Mutating a nanobody against an iron-dependent repressor

The site on this iron-dependent repressor from Eubacteriales posed a problem of mixed chemistry. Its helices and adjoining loops placed leucine, valine and tyrosine side chains among acidic and basic ones. A binder had to cover nonpolar surface while compensating any polar groups it removed from water.

Target sequence: MANRIALTAANIRYLLALKTLEKEGAGTRSVDIASSLGLSKPSVHNMMNTFTEMGLVSKNAYGAAFLTELGNETANRYVRYYDSVEGLLKGSFPGAGDVGSATCYLLAEMPEASLEALCRRTEAGKAE

Starting nanobody sequence: QVQLVESGGGLVQPGGSLRLSCAASGINIYHALAGWYRQAPGKQRELVARSRIYGPTTYADSVKGRFTISRDNDKSTVYLQMNSLKPEDTAVYYCNIRYISRSSGSSAESWGQGTQVTVSS

A model of the two together, with the target as the first chain:
């Protein structure tokens, strides 16, 4: 898909974190985002503007933020990618300890088609 | 199937320490919002501590400086170190994890069964 969104490692971290805050139908207020994610008010505004420009987030009339359909789809894809890549890194570098940062950078730098192909091989149950 | 198993509760004297553990299975807790809540008899459940791997930790004012939440993502376990315990800390302590459900694609929330902490006066 030519319209797949290019995400930085920070975008991936915060998108997945934001996804965990949403409750069905309720949205999330900016003050709750700031307190839950440890971001200053200006940083929350910058992050939300970035996600809005990408089409991942929208706001209702009361200022609560919602992940759009694209935002939810993107988050769901990237949680799958994260789990697959983290597994490979832990398997390939068993003494490395926490590979979470490296995983997110790898996700940001790899073509999404390559990430998707990896997940399909793993999910086929023939993982190796 | 997400399962949360708390352990580490018990009876302790005022000023003592306990370490609670919450072992999570069926999820990768790296992106999860993990926390500890407590409920004393006849009271509402209240937040004690909540954290993410890459954000600040939130503590209730009544426990700041005495309690520390931590996690070991490789073991899928969340901890609550409780120092300088007071009788008012007596409660059932619950682990709570909010995560992205791989089966539904929605955020989800799971609670443990709870572990009793009793601080005798």
């Amino acid at each position: 898909m030519a319209n797949r969104i290019a995400l930085t490692a920070a975008n991936i971290r915060y998108l997945l974190a934001l996804k965990t805050l949403e409750k069905e139908g309720a949205g999330t207020r900016s003050v709750d985002i700031a307190s839950s994610l440890g971001l200053s008010k200006p940083s929350v505004h910058n992050m939300m503007n970035t996600f809005t420009e990408m089409g991942l987030v929208s706001k209702n009339a009361y200022g609560a933020a919602f992940l759009t359909e694209l935002g939810n789809e993107t988050a769901n894809r990237y949680v799958r990618y994260y789990d697959s890549v983290e597994g490979l890194l832990k398997g390939s570098f068993p003494g490395a300890g926490d590979v979470g940062s490296a995983t997110c950078y790898l996700l940001a730098e790899m073509p999404e088609a390559s990430l998707e192909a990896l997940c399909r091989r793993t999910e086929a149950g023939k993982a190796e | 199937q997400v399962q949360l198993v708390e352990s580490g509760g018990g009876l302790v004297q005022p000023g003592g320490s306990l370490r609670l553990s919450c072992a999570a299975s069926g999820i990768n807790i790296y992106h999860a919002l993990a926390g500890w809540y407590r409920q004393a008899p006849g009271k509402q459940r209240e937040l004690v501590a909540r954290s993410r791997i890459y954000g600040p930790t939130t503590y209730a004012d009544s426990v700041k400086g005495r309690f520390t939440i931590s996690r070991d993502n490789d073991k899928s376990t969340v901890y609550l170190q409780m120092n300088s315990l007071k009788p008012e800390d007596t409660a059932v302590y619950y682990c709570n994890i909010r995560y992205i459900s791989r089966s539904s694609g929605s955020s989800a929330e799971s609670w443990g069964q709870g572990t009793q902490v009793t601080v005798s006066s």

Residues are numbered sequentially along each chain, not by an antibody scheme. All structures and binding outcomes were computed, not measured. Each round mutated the best design so far, called the reference, and was compared with it.

Round 1. Against the target, the Asn28 to Leu variant was predicted to perform far worse than the reference. In the binder's CDR1, Asn28 had hydrogen-bonded to target Asp83 and Glu86. Leucine cannot make those bonds, which may have mattered in this starting interface, and the variant could not be placed reliably.

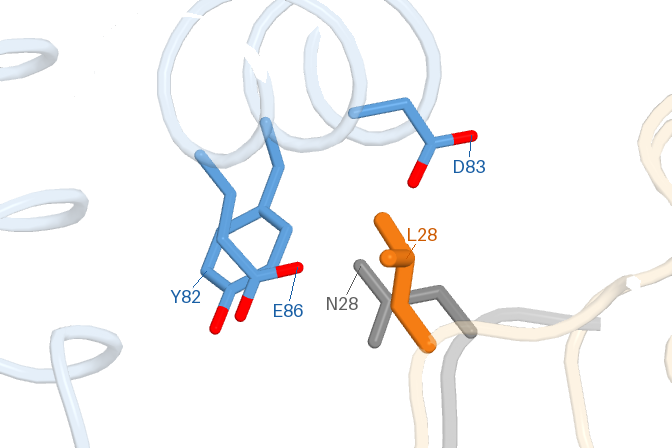
Asn28 to Leu beside target Tyr82, Asp83 and Glu86, with the old side chain gray, the new one orange and target residues blue. Throughout, dashed lines are the polar contacts of just the one model drawn; the description keeps to bonds found in a majority of the models.

Round 2. The Tyr30 to Ile variant, modelled with the target, appeared to be a weaker binder. This CDR1 tyrosine had rested against target Tyr82 and Gly100. A short, branched side chain probably could not replace its broad ring, though the new pose was too uncertain to tell.

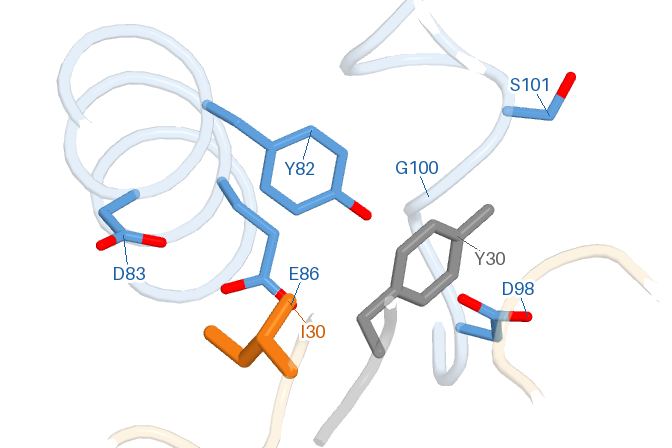
Tyr30 to Ile near target Tyr82, Asp98, Gly100 and Ser101.

Round 3. Carrying Pro56 to Tyr, the binder was expected to attach much less firmly. The CDR2 proline had lain against target Leu37 and Gly38. No dependable pose emerged, but tyrosine may have crowded this contact or loosened a loop that proline restrained.

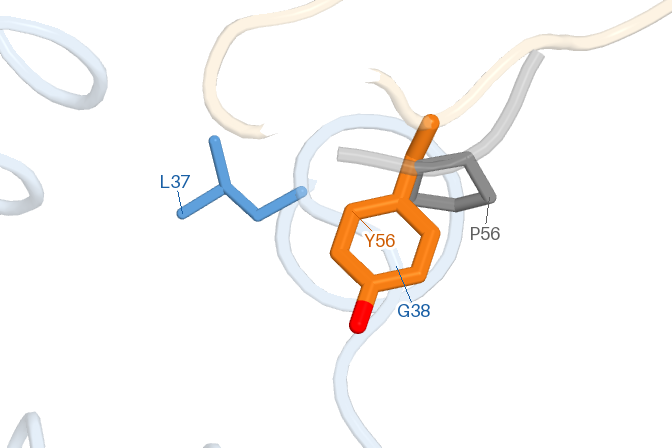
Pro56 to Tyr, overlaid on the reference pose beside target Leu37 and Gly38.

Round 4. With Ile100 to Ser and Gly105 to Asp, both in CDR3, predicted binding came out far weaker. Ile100 had nestled among target Leu16, Lys19, Thr20 and Val79, while the Gly105 backbone hydrogen-bonded to target Lys19 and Asn76. Serine offered less nonpolar surface, and aspartate added charge and restricted the backbone. Either could have contributed, and the complex was poorly defined.

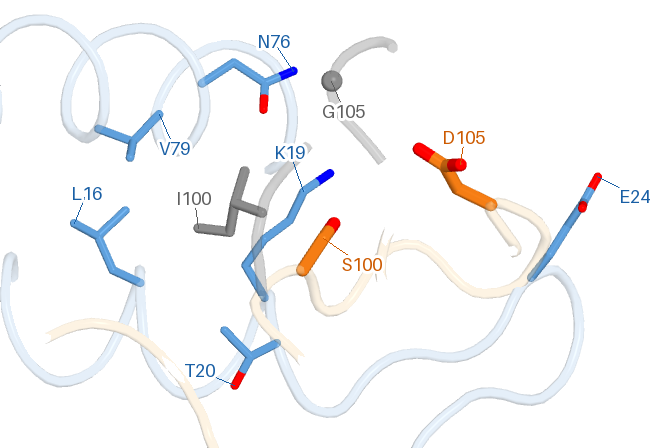
Ile100 to Ser and Gly105 to Asp, overlaid on the reference pose near target Leu16, Lys19, Thr20, Asn76 and Val79.

Round 5. Introducing Ser107 to Gly sharply lowered predicted binding. The CDR3 serine had touched target Thr20 and hydrogen-bonded to the backbone of target Glu22. Losing the hydroxyl and gaining flexibility plausibly unsettled the loop, although no trustworthy pose showed this.

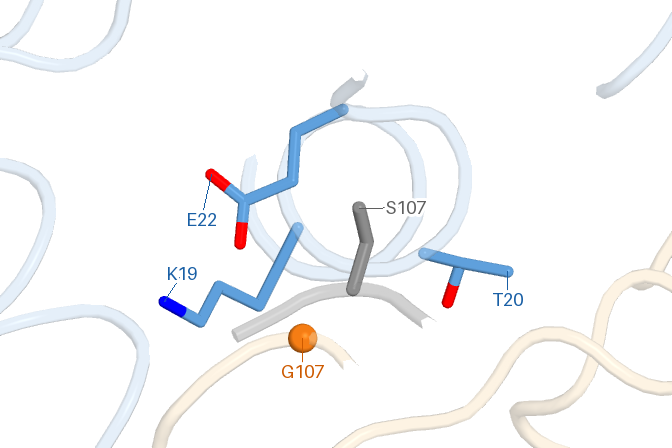
Ser107 to Gly near target Lys19, Thr20 and Glu22.

Round 6. The variant combining Tyr99 to Phe and Ser107 to Lys performed far worse in prediction and had no clear placement. In CDR3, Tyr99 had only grazed target Thr20, whereas Ser107 bonded to the target backbone. Round 5 made loss of the small polar serine the likelier cause, but the two mutations were not separated.

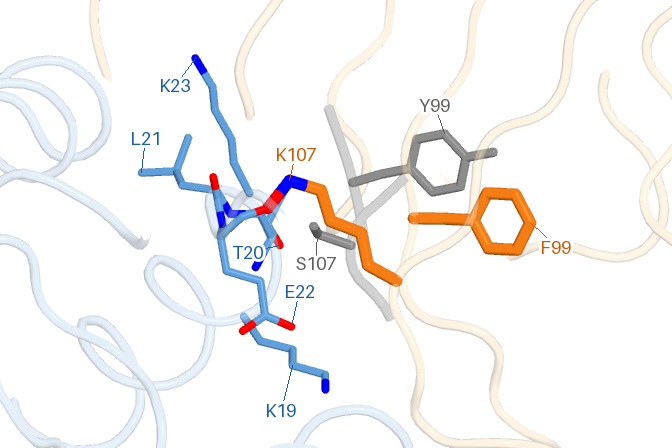
Tyr99 to Phe and Ser107 to Lys near target Lys19, Thr20, Glu22 and Lys23.

Round 7. The Leu33 to Ile variant was modelled as a much weaker binder, with an uncertain pose. This CDR1 leucine had made only glancing contact with target Thr20, Leu21 and Ser36, too little to explain the result. Branching nearer the backbone may have disturbed the binder's own packing.

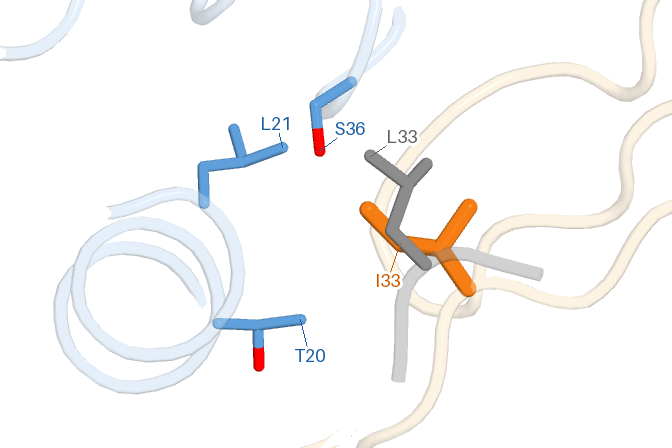
Leu33 to Ile near target Thr20, Leu21 and Ser36.

Round 8. Carrying Ile100 to Thr alone, the binder was predicted to hold far less firmly. Threonine kept the branched shape but was shorter and polar, probably a poor match for target Leu16, Val79 and the hydrocarbon parts of Lys19 and Thr20. Its own contacts could not be established.

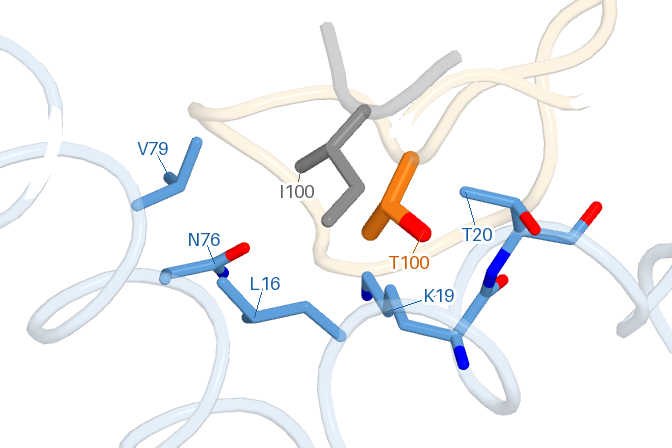
Ile100 to Thr, overlaid on the reference pose among target Leu16, Lys19, Thr20 and Val79.

Round 9. With Ile100 to Gly and Ser106 to Thr, computed binding was far weaker and the pose unresolved. Glycine removed the side chain that had covered the target patch around Leu16 and Val79, while its CDR3 neighbour Ser106 had merely brushed target Lys19. Lost packing would agree with round 8, though a contribution from Thr106 remained possible.

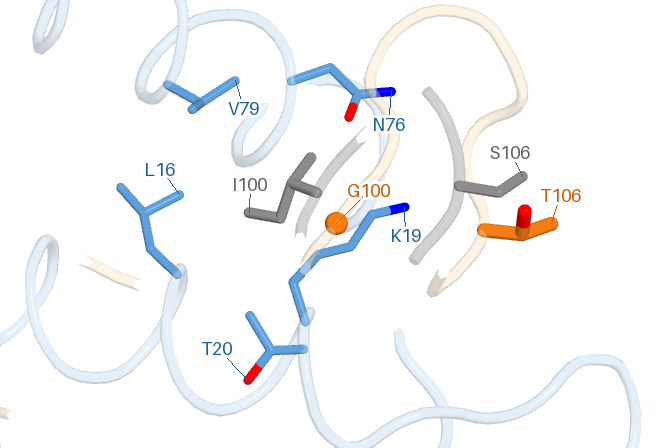
Ile100 to Gly and Ser106 to Thr, overlaid on the reference pose near target Leu16, Lys19, Thr20 and Val79.

Round 10. Introducing His31 to Phe and Tyr54 to Phe raised predicted binding, and this variant became the reference. In CDR1, Phe31 kept the histidine's contacts with target Leu16 and Tyr82, reached Arg13, and bonded through its backbone to Thr20. In CDR2, Tyr54 had leaned on target Arg13 and hydrogen-bonded to its backbone. Phe54 gave up that bond but met target Arg13, Tyr14, Ala17, Leu37 and Leu39, adding a backbone-to-backbone hydrogen bond with Leu37. Binder Tyr30 also gained a hydrogen bond to target Arg13. Less polar rings seemed to suit these largely nonpolar surfaces, but neither mutation could be credited alone.

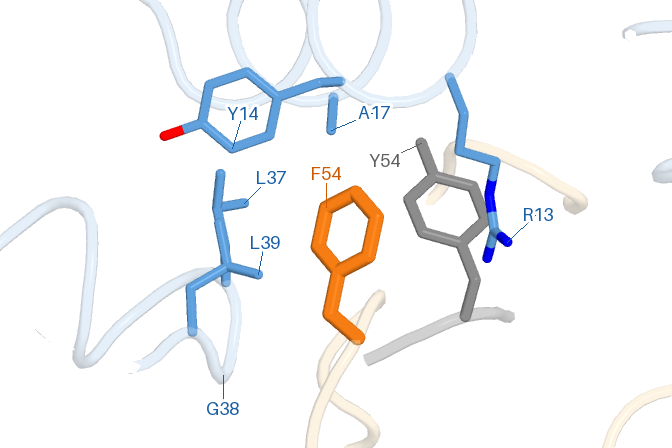
Tyr54 to Phe among target Arg13, Tyr14, Ala17, Leu37 and Leu39.

Round 11. The Tyr30 to Leu variant was predicted to perform far worse than the new reference, and its placement was unreliable. Tyr30 had by now packed against target Arg13, Tyr82 and Gly100 and hydrogen-bonded to Arg13 and the Ser101 backbone. Together with round 2, this suggested that an aliphatic side chain could not stand in for the ring and its hydroxyl.

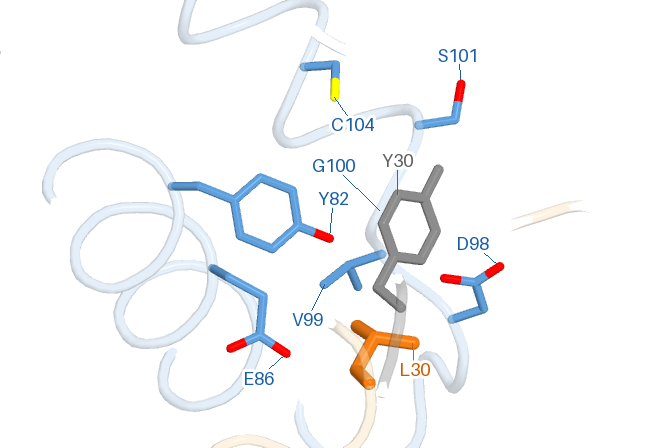
Tyr30 to Leu near target Tyr82, Asp98, Gly100 and Ser101.

Round 12. The Arg52 to Pro variant appeared to be a stronger binder in the model and was carried forward. In the reference, this CDR2 arginine had hydrogen-bonded to the backbone of target Ser35 and touched Gly38. Proline lost the bond but lay against both Leu37 and Gly38. In the binder's framework, Asn73 traded a backbone hydrogen bond to target Lys90 for contact with Asp98. A compact, rigid residue may have fitted this uncharged stretch better than a long cation.

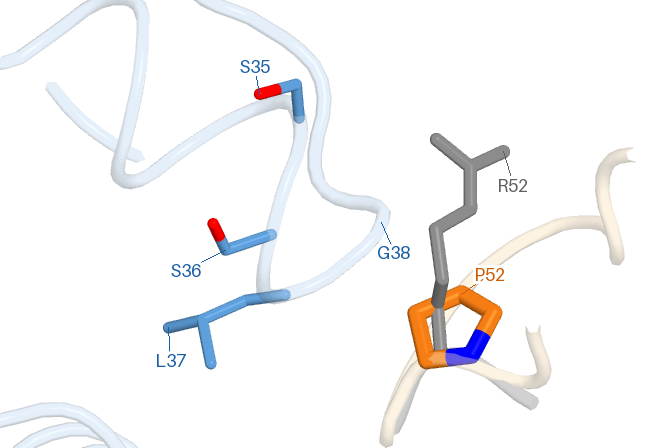
Arg52 to Pro beside target Ser35, Ser36, Leu37 and Gly38.

Round 13. Carrying Asn28 to Leu, the binder was predicted to attach far more firmly, and it became the reference. Asn28 had touched target Tyr82 and hydrogen-bonded to Glu86, but no longer to Asp83. Leucine kept only the contact with Tyr82. Elsewhere, binder Arg50 and the Ile53 backbone gained hydrogen bonds to target Ser36, while Tyr30 reached target Asp98 and lost its bond to Ser101. The same mutation had fared very badly in round 1. The intervening mutations had perhaps made the asparagine's bonds dispensable, allowing a nonpolar contact and a favorable shift of the interface.

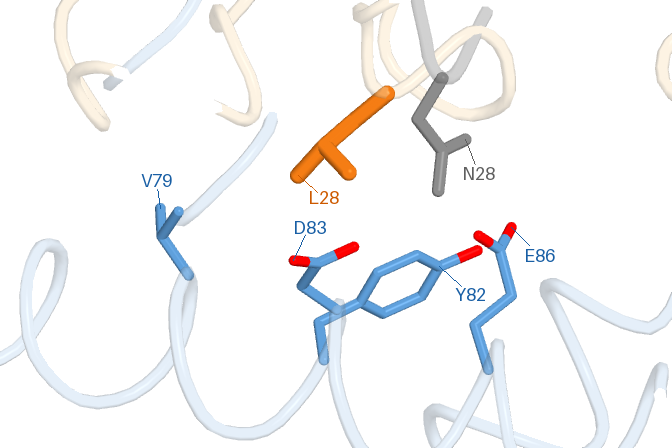
Asn28 to Leu near target Val79, Tyr82, Asp83 and Glu86.

Round 14. With Tyr99 to Ser and Ile100 to Asn, predicted binding came out weaker than for the reference. Ser99, like the tyrosine, scarcely met target Thr20. Asn100 still touched target Lys19 and Val79, but replaced packing on Leu16 and Thr20 with hydrogen bonds to the Leu16 backbone and to Thr20. Those bonds may not have repaid the cost of taking an amide out of water, although the effect of Ser99 was not isolated.

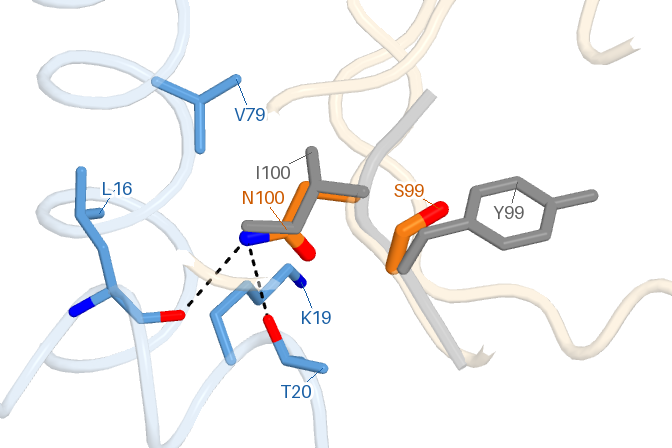
Tyr99 to Ser and Ile100 to Asn near target Leu16, Lys19, Thr20 and Val79.

Round 15. Introducing Leu28 to Asn and Ile100 to Arg greatly lowered predicted binding. Asn28 regained its hydrogen bond to target Glu86 but lost contact with Tyr82. Arg100 formed a salt bridge with target Asp83 and still touched Val79, yet left Leu16, Lys19 and Thr20. Both mutations exchanged packing for polar interactions, and earlier rounds suggested that each could have been costly.

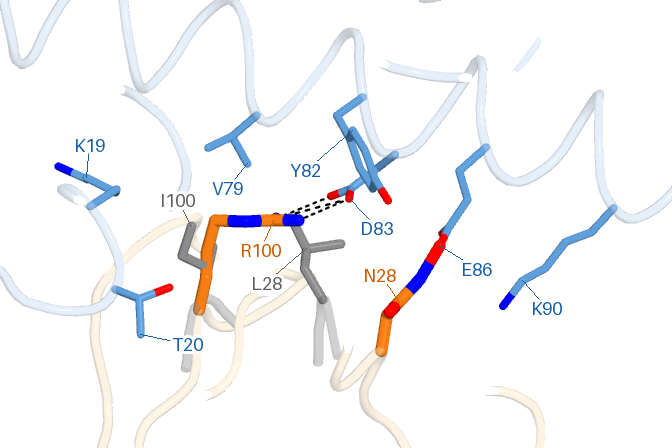
Leu28 to Asn and Ile100 to Arg near target Val79, Tyr82, Asp83 and Glu86.

The best design was the round 13 variant, carrying Asn28 to Leu, His31 to Phe, Arg52 to Pro and Tyr54 to Phe. It had a confidently modelled interface and was predicted to bind far better than the starting nanobody.

Final sequence: QVQLVESGGGLVQPGGSLRLSCAASGILIYFALAGWYRQAPGKQRELVARSPIFGPTTYADSVKGRFTISRDNDKSTVYLQMNSLKPEDTAVYYCNIRYISRSSGSSAESWGQGTQVTVSS

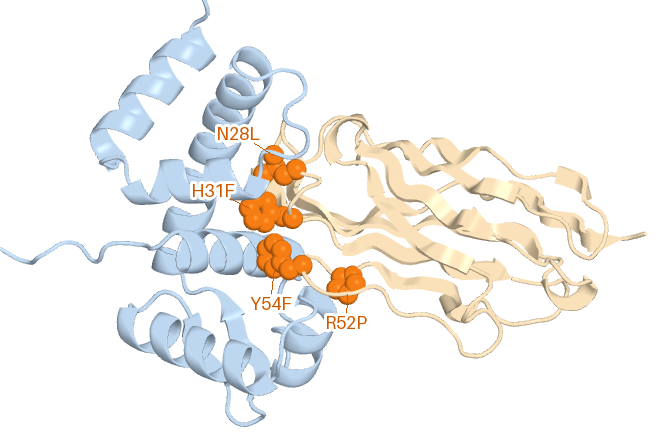
The final complex, with the target pale blue, the binder pale orange and the side chains that differ from the start as orange spheres.

The predictions favored a nonpolar centre supported by hydrogen bonds to the target backbone. In the binder, this meant isoleucine at 100 over target Leu16 and Val79, tyrosine at 30 against target Tyr82, and the pair of phenylalanines at 31 and 54 around target Arg13. Compact prolines at 52 and 56 were favored in CDR2, near target Leu37 and Gly38, as was a small polar serine at 107 beside the target Glu22 backbone. Leucine at 28 was favored only after the other three mutations were in place. Binder Arg98 supplied further bonds to the target backbone, and Arg102 paired with target Asp83 and Glu86, though neither was varied.

The predictions argued against small, polar or charged residues at binder position 100, even where they gained a hydrogen bond or salt bridge. They also disfavored aliphatic replacements for Tyr30, a bulky ring at 56, isoleucine in place of Leu33, and loss of Ser107.